The target is a periplasmic thioredoxin of cytochrome c-type biogenesis from Psychromonas.

Target sequence: MPQLIESIKPVTFYEKVEQQHSFVLNILAGWCPDCIEQQENISDFVDALSNKLPVLQLLAQQDKGVYVDQEAEALVEELGGHGYPRTVLVVAGKVLSTDNVEVIDSQDLINLAIKFNALLVA

Starting minibinder sequence: QLSPEQRAELRERIRRKRAEFLRNHGGNPSPVARRFHRRFLRRVIERAVRAGDPFAGMSPYERRRFRRAAQ

Here is the predicted structure of the unmutated complex.
């Protein structure tokens, strides 16, 4: 089954946080080969996550070192900065996990989903 | 570390970033967006002061655009 992951802009992130939603934000860079490789495996991550936890994505940079705009820069730097792909967990409007950088292959993504599921219950 | 002229340039750069932020949020950014943007501006200022350059972190293209808009 093809995996559709909604792309969002930073305004949408802030709206979801204000609404105390829970979600995963996957932060990508267009120049990043690891991001492309991760996308080949991301369905394994989604399938392993709790069925109530949406996965969203955000483009940080198209060219290396250059954020797509000021809004992306402000948000991405707050969530940990450089290091792509970066996979972030937000629970009830609180950013709980940000240091998941270069989690790419199927098994590592499944393990990350298990970690995130545990943080949802904690 | 910045001259008075350089501090004025940095203030103008910051003013433009605030104006753009407000436009992108329809003049009414959420509390979370305001907090993240304030921290972002602090990082821009810190980088400029540490580098002795009010345009630290800007590409040559971005610097040219900033100076044209200032005229």

Every structure and every effect on binding described here comes from computation, not from experiment.

The first candidate makes the substitutions H25R and V32I in the starting minibinder, which serves as the initial reference. It is predicted to bind far more weakly. In the reference, His25 on the binder's first helix rests against target Tyr14 and hydrogen bonds to target Glu71. Val32, on its second helix, nestles among target Tyr14, Val17 and Glu18, with a backbone hydrogen bond to Glu18. The candidate cannot be placed reliably on the target. Losing the histidine ring or enlarging the valine could each disturb the fit around Tyr14.

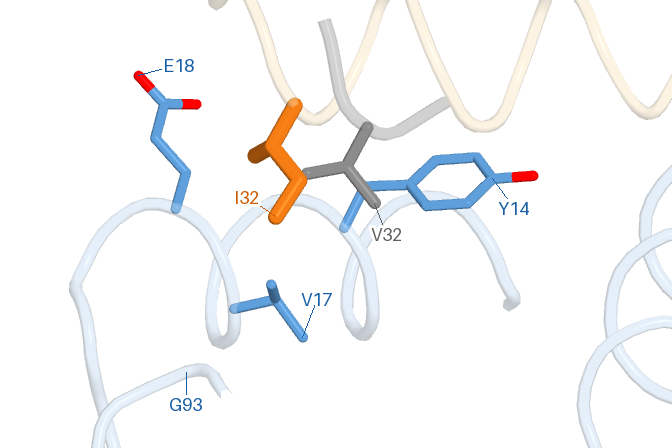
V32I beside target Tyr14, Val17 and Glu18, with the old side chain gray, the new one orange and target residues blue. Each close-up shows one of several predicted models, with close polar atoms joined by dashes; only those that persist from model to model count as bonds in the text.

The next candidate carries F40H in the second helix, and predicted affinity falls. Binder Phe40 lies against target Gln70, Glu73 and Ala74, whereas the histidine keeps Glu73 and Ala74 but loses touch with Gln70. The smaller, more polar ring seems to cover this stretch of target helix less completely in this design.

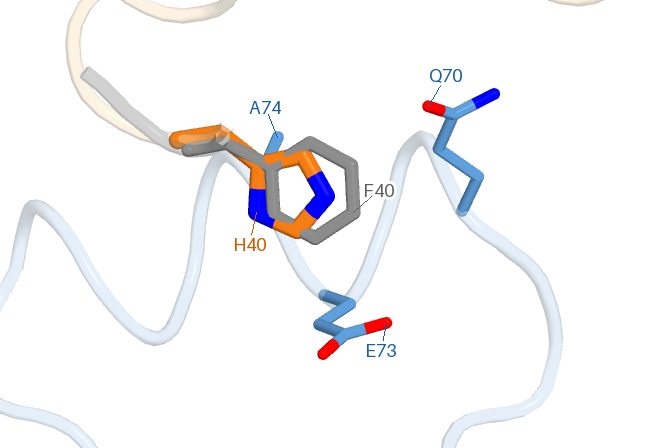
F40H with target Gln70, Glu73 and Ala74.

Pairing R39N with F40R, both in the second helix, is expected to reduce affinity greatly. Binder Arg39 forms a salt bridge with target Glu78, which a short, neutral asparagine cannot reproduce. Arginine at position 40 might seem a good partner for target Glu73, but it also replaces a ring lying over Ala74 with a flexible, charged chain. No dependable model of the complex emerges, and either change could be responsible.

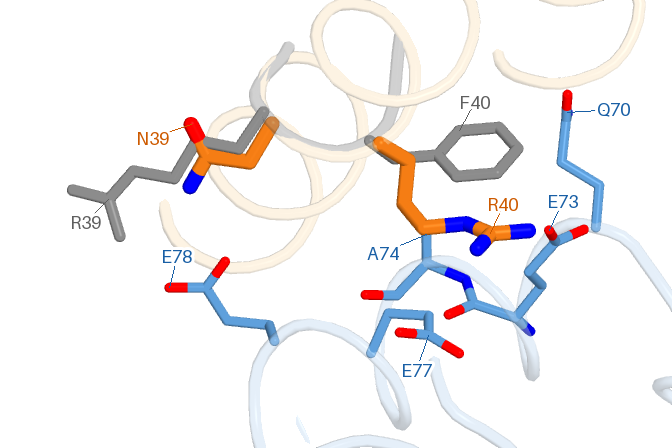
R39N and F40R laid onto the reference pose, near target Gln70, Glu73, Ala74 and Glu78.

With K17Y in the first helix and H37F in the second, the predicted effect is strongly negative. Both positions face target Gln70: binder Lys17 leans on it and shares a backbone hydrogen bond with it, while binder His37 only grazes it. Tyrosine and phenylalanine may crowd this polar residue, although the candidate's placement is too uncertain to show whether they do.

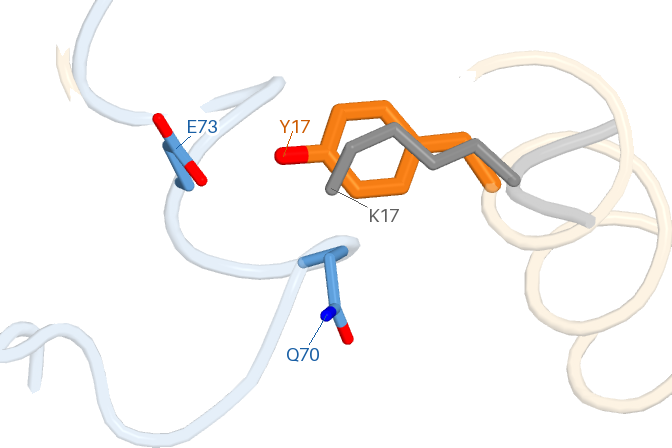
K17Y alongside target Gln70 and Glu73.

Another candidate combines E20F in the first helix with F40N in the second. Predicted affinity falls sharply. Binder Glu20 makes only glancing contact with target Gln70, while binder Phe40 sits firmly against Gln70, Glu73 and Ala74. The new contacts cannot be established, but asparagine offers much less nonpolar surface than phenylalanine, and a ring added on the other helix is unlikely to fill the vacancy.

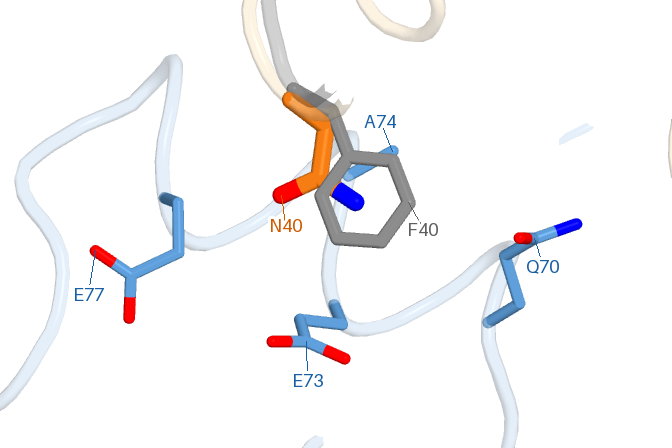
F40N superimposed on the reference pose, with target Gln70, Glu73, Ala74 and Glu77.

The substitutions F40Q and R43N, about a turn apart on the second helix, are predicted to impair binding severely. In the reference, binder Arg43 joins Arg39 in pairing with the negative charge of target Glu78. This candidate gives up both that arginine and the ring at position 40, and it finds no convincing position on the target. Neutral amides probably replace neither the charge nor the flat packing surface.

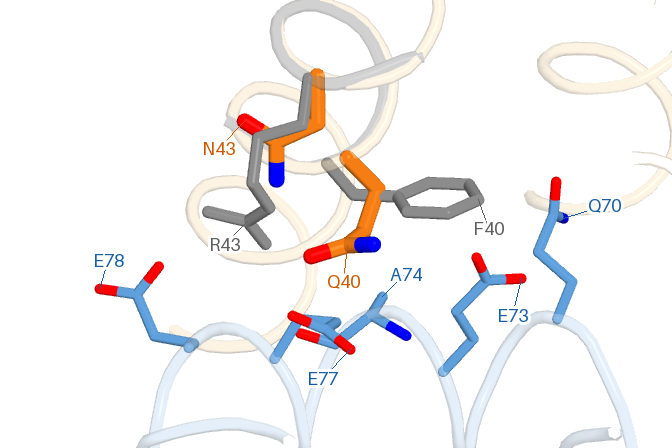
F40Q and R43N on the reference pose, facing target Gln70, Glu73, Ala74, Glu77 and Glu78.

A candidate bearing N24R and H37F is predicted to bind much more weakly. Binder Asn24, in the first helix, fits against target Glu71 and hydrogen bonds to it. Arginine complements glutamate in charge, but may be too long for a spacing that suits asparagine. The complex is too uncertain to confirm this. H37F, at the fringe of target Gln70, is shared with an earlier unfavorable candidate and could equally be the cause.

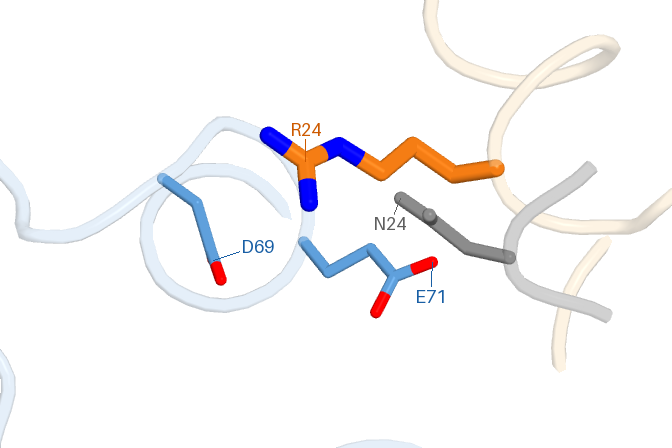
N24R near target Asp69 and Glu71.

At the beginning of the second helix, P31D and V32A together have a large negative predicted effect. Binder Pro31 just brushes target Glu18, so an aspartate there could bring like charges together, besides giving up proline's rigidity. Alanine trims away much of the surface that binder Val32 presents to target Tyr14, Val17 and Glu18. Both explanations are inferences from the reference, since the candidate has no well-defined bound arrangement.

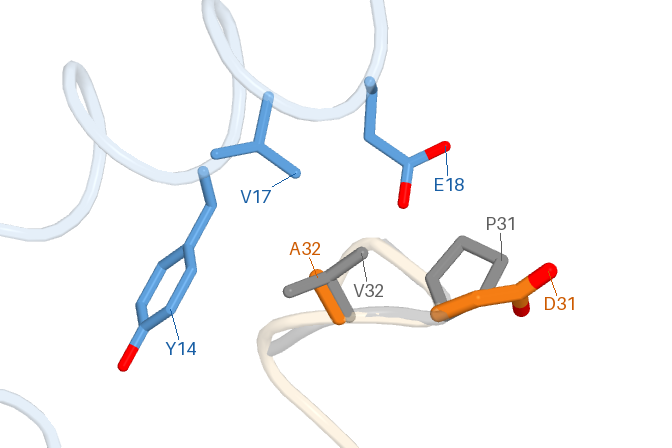
P31D and V32A overlaid on the reference pose, beside target Tyr14, Val17 and Glu18.

The single substitution Y61Q, in the third helix, is expected to enhance affinity. Neither the binder's original tyrosine nor the new glutamine makes lasting contact with the target, so the contacts do not explain the gain. Glutamine is generally well suited to helices, and an indirect effect on the binder's own structure is possible. This candidate becomes the reference, and Y61Q is carried forward.

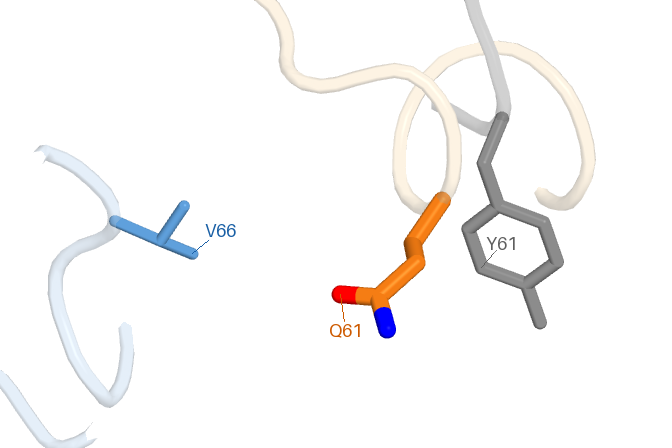
Y61Q shown with target Val66.

Adding K17M in the first helix and F66Q in the third leaves predicted affinity about the same. Binder Met17 retains the backbone hydrogen bond with target Gln70 but loses the lysine's packing against it, while binder Glu20 gains a hydrogen bond to the same glutamine. Binder position 66 has no persistent target contact before or after. The loss and gain around Gln70 may roughly cancel. Neither substitution is kept.

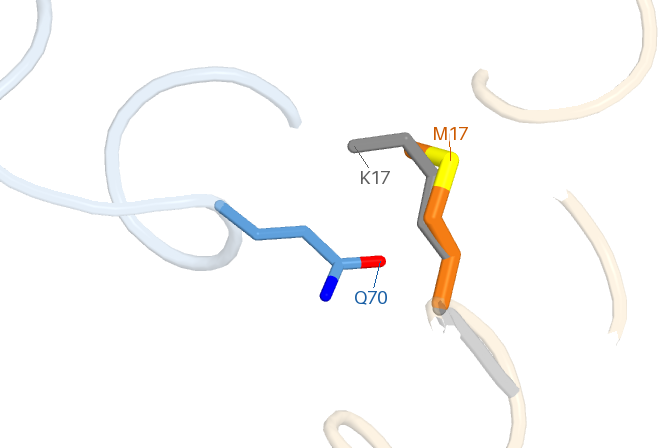
K17M next to target Gln70.

The next candidate joins R16F in the first helix to F40H in the second, and is predicted to bind more tightly. Here binder His40 reaches target Gln70 as well as Glu73 and Ala74, just as the phenylalanine does. Nearby, binder Lys17 gains a further hydrogen bond to Gln70, binder Glu20 trades packing against Gln70 for a hydrogen bond, and binder Arg43 settles against target Glu77.

Position 16 makes no sustained contact with the target as either arginine or phenylalanine. Because F40H alone is unfavorable in the starting design, its effect may depend on the surrounding sequence, or R16F may help indirectly and outweigh it. The credit therefore belongs to the pair, and both join Y61Q in the new reference.

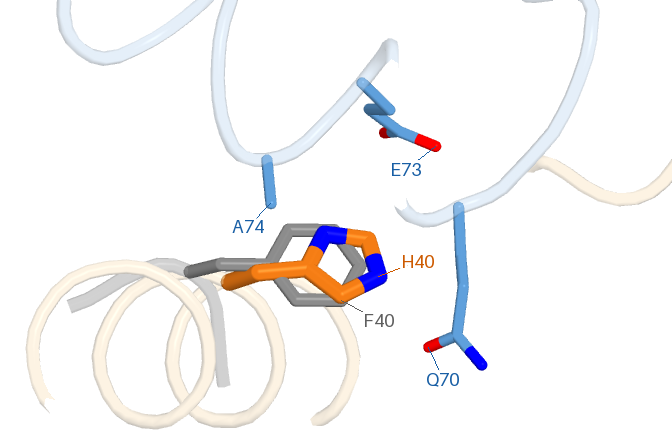
F40H among target Gln70, Glu73 and Ala74.

Introducing P31Y into this reference makes predicted affinity fall steeply. Binder Pro31 has only a light contact with target Glu18, too little to account for so large an effect, and the tyrosine variant cannot be positioned with any certainty. Proline often suits the first turn of a helix and may set the local backbone shape here, which would also fit the result for the candidate containing P31D.

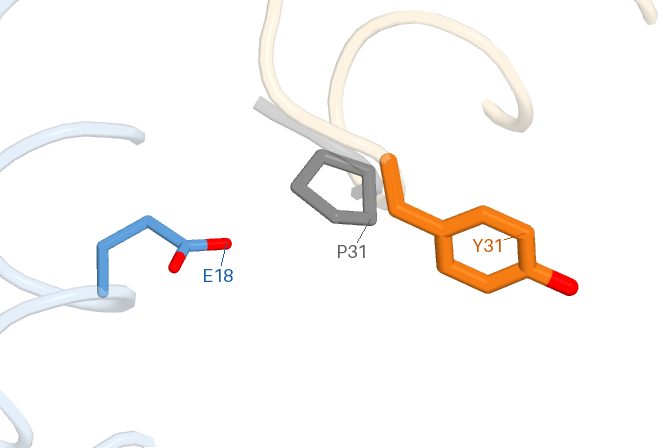
P31Y placed on the reference pose, close to target Glu18.

For H40K, the predicted effect is strongly negative. The ring of binder His40 spans target Gln70, Glu73 and Ala74, and with lysine in its place no credible complex is obtained. This single substitution isolates position 40, which the candidates with arginine, asparagine or glutamine there do not. Taken together, they suggest that this patch favors a flat ring over a positive charge, despite the acidic residues around it.

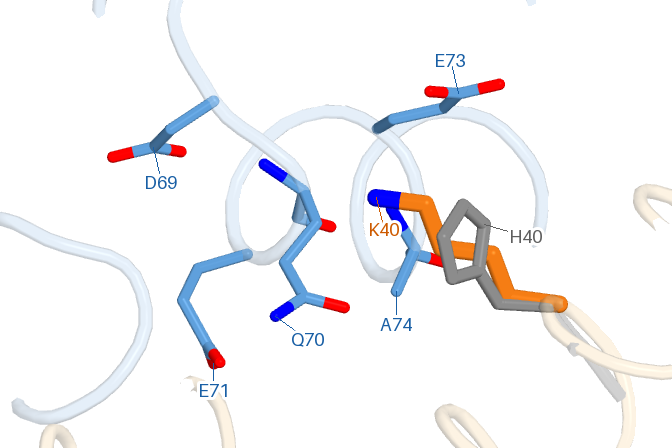
H40K laid onto the reference pose, with target Asp69, Gln70, Glu71, Glu73 and Ala74.

In the first helix, H25M is expected to reduce affinity by a wide margin. Binder His25 now touches target Val11 as well as Tyr14, and still hydrogen bonds to target Glu71. Methionine could supply nonpolar contact, but its side chain cannot donate that hydrogen bond. Its actual contacts remain unresolved. As with the candidate containing H25R, the result suggests that the site needs a compact ring and a donor in the same residue.

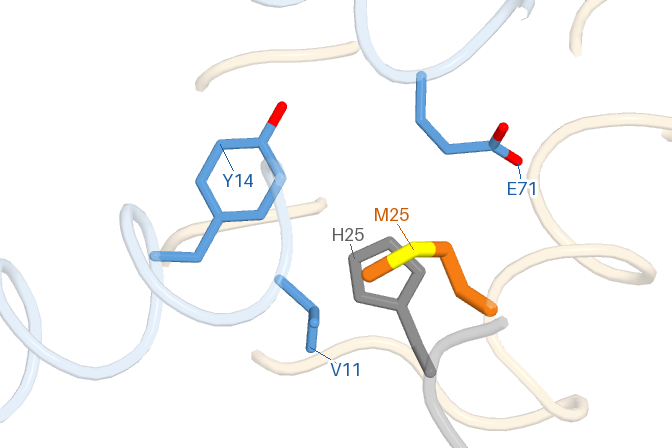
H25M with target Val11, Tyr14 and Glu71.

Combining K17F in the first helix with V44I in the second is predicted to impair binding. Binder Phe17 still lies against target Gln70 but lacks the hydrogen bonds of Lys17. Binder Glu20 also loses its hydrogen bond to Gln70, and binder Asn24 its packing against target Glu71. In exchange, binder Ile44 touches Gln70, binder His40 hydrogen bonds to it, and binder Glu62 bonds to both its side chain and backbone. The new contacts apparently do not make up for those lost, and the reference stands.

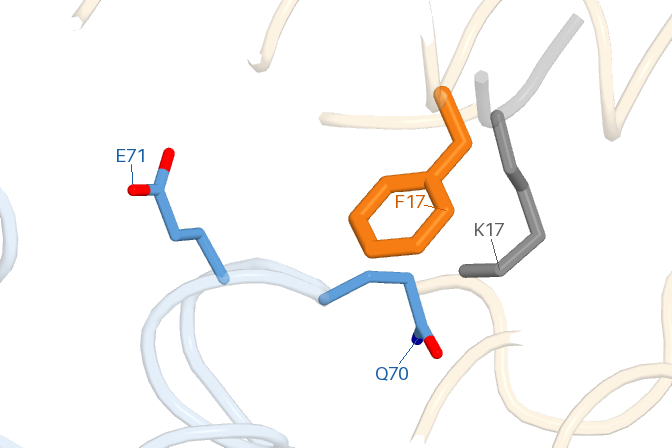
K17F beside target Gln70 and Glu71.

With F36W in the second helix, the binder is predicted to bind far more weakly. Its Phe36 sits centrally in the interface, wedged against target Tyr14, Leu75 and Glu78. Tryptophan preserves aromatic character, yet yields no trustworthy bound model. The space between these target helices plausibly accommodates a phenyl ring but not the larger indole.

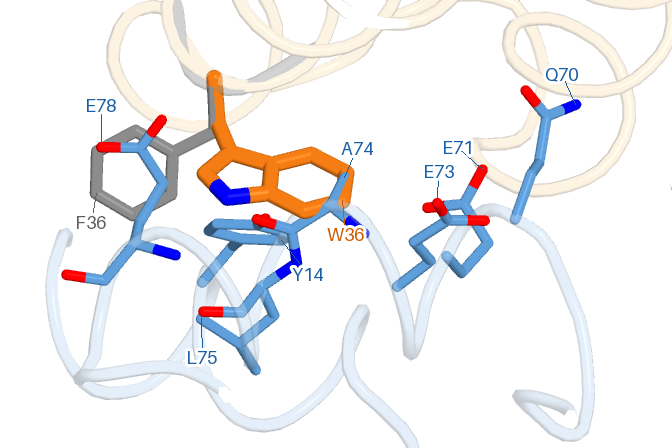
F36W superimposed on the reference pose, with target residues including Tyr14, Ala74, Leu75 and Glu78.

The best design in the series carries R16F, F40H and Y61Q, and is predicted to bind far more tightly than the starting minibinder.

Final sequence: QLSPEQRAELRERIRFKRAEFLRNHGGNPSPVARRFHRRHLRRVIERAVRAGDPFAGMSPQERRRFRRAAQ

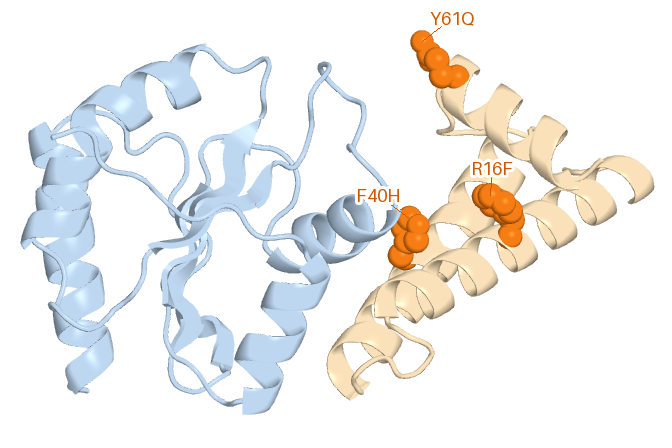
The whole final complex, with the target pale blue, the binder pale orange and the side chains of R16F, F40H and Y61Q as orange spheres.

The predictions favor a binder whose first two helices present closely fitted rings to the target's helical surface. Binder position 36 suits phenylalanine against target Tyr14, Leu75 and Glu78. Position 25 suits histidine, which combines packing against target Val11 and Tyr14 with a hydrogen bond to Glu71. Position 40 calls for a ring over target Gln70, Glu73 and Ala74, either phenylalanine or, depending on the rest of the sequence, histidine. The binder's small nonpolar Val32 and Ala33 complete the cover of Tyr14.

Around this center, the favored contacts are polar. Binder Lys17 and Glu20 hydrogen bond to target Gln70, and binder Asn24 to target Glu71. Binder Arg39 and Arg43 form salt bridges with target Glu78, as binder Arg47 does with target Glu73, though none of these polar positions is tested alone. The predictions also favor keeping the binder's Pro31, Gln61 and, together with His40, Phe16, although these three have little or no target contact.

The predictions argue most directly against tryptophan at binder position 36, methionine at 25, lysine at 40 and tyrosine at 31. Less directly, through paired substitutions, they also discourage large aromatic residues at 17 and 37, other ringless side chains at 25 and 40, resizing Val32, and removing the arginines that face target Glu78.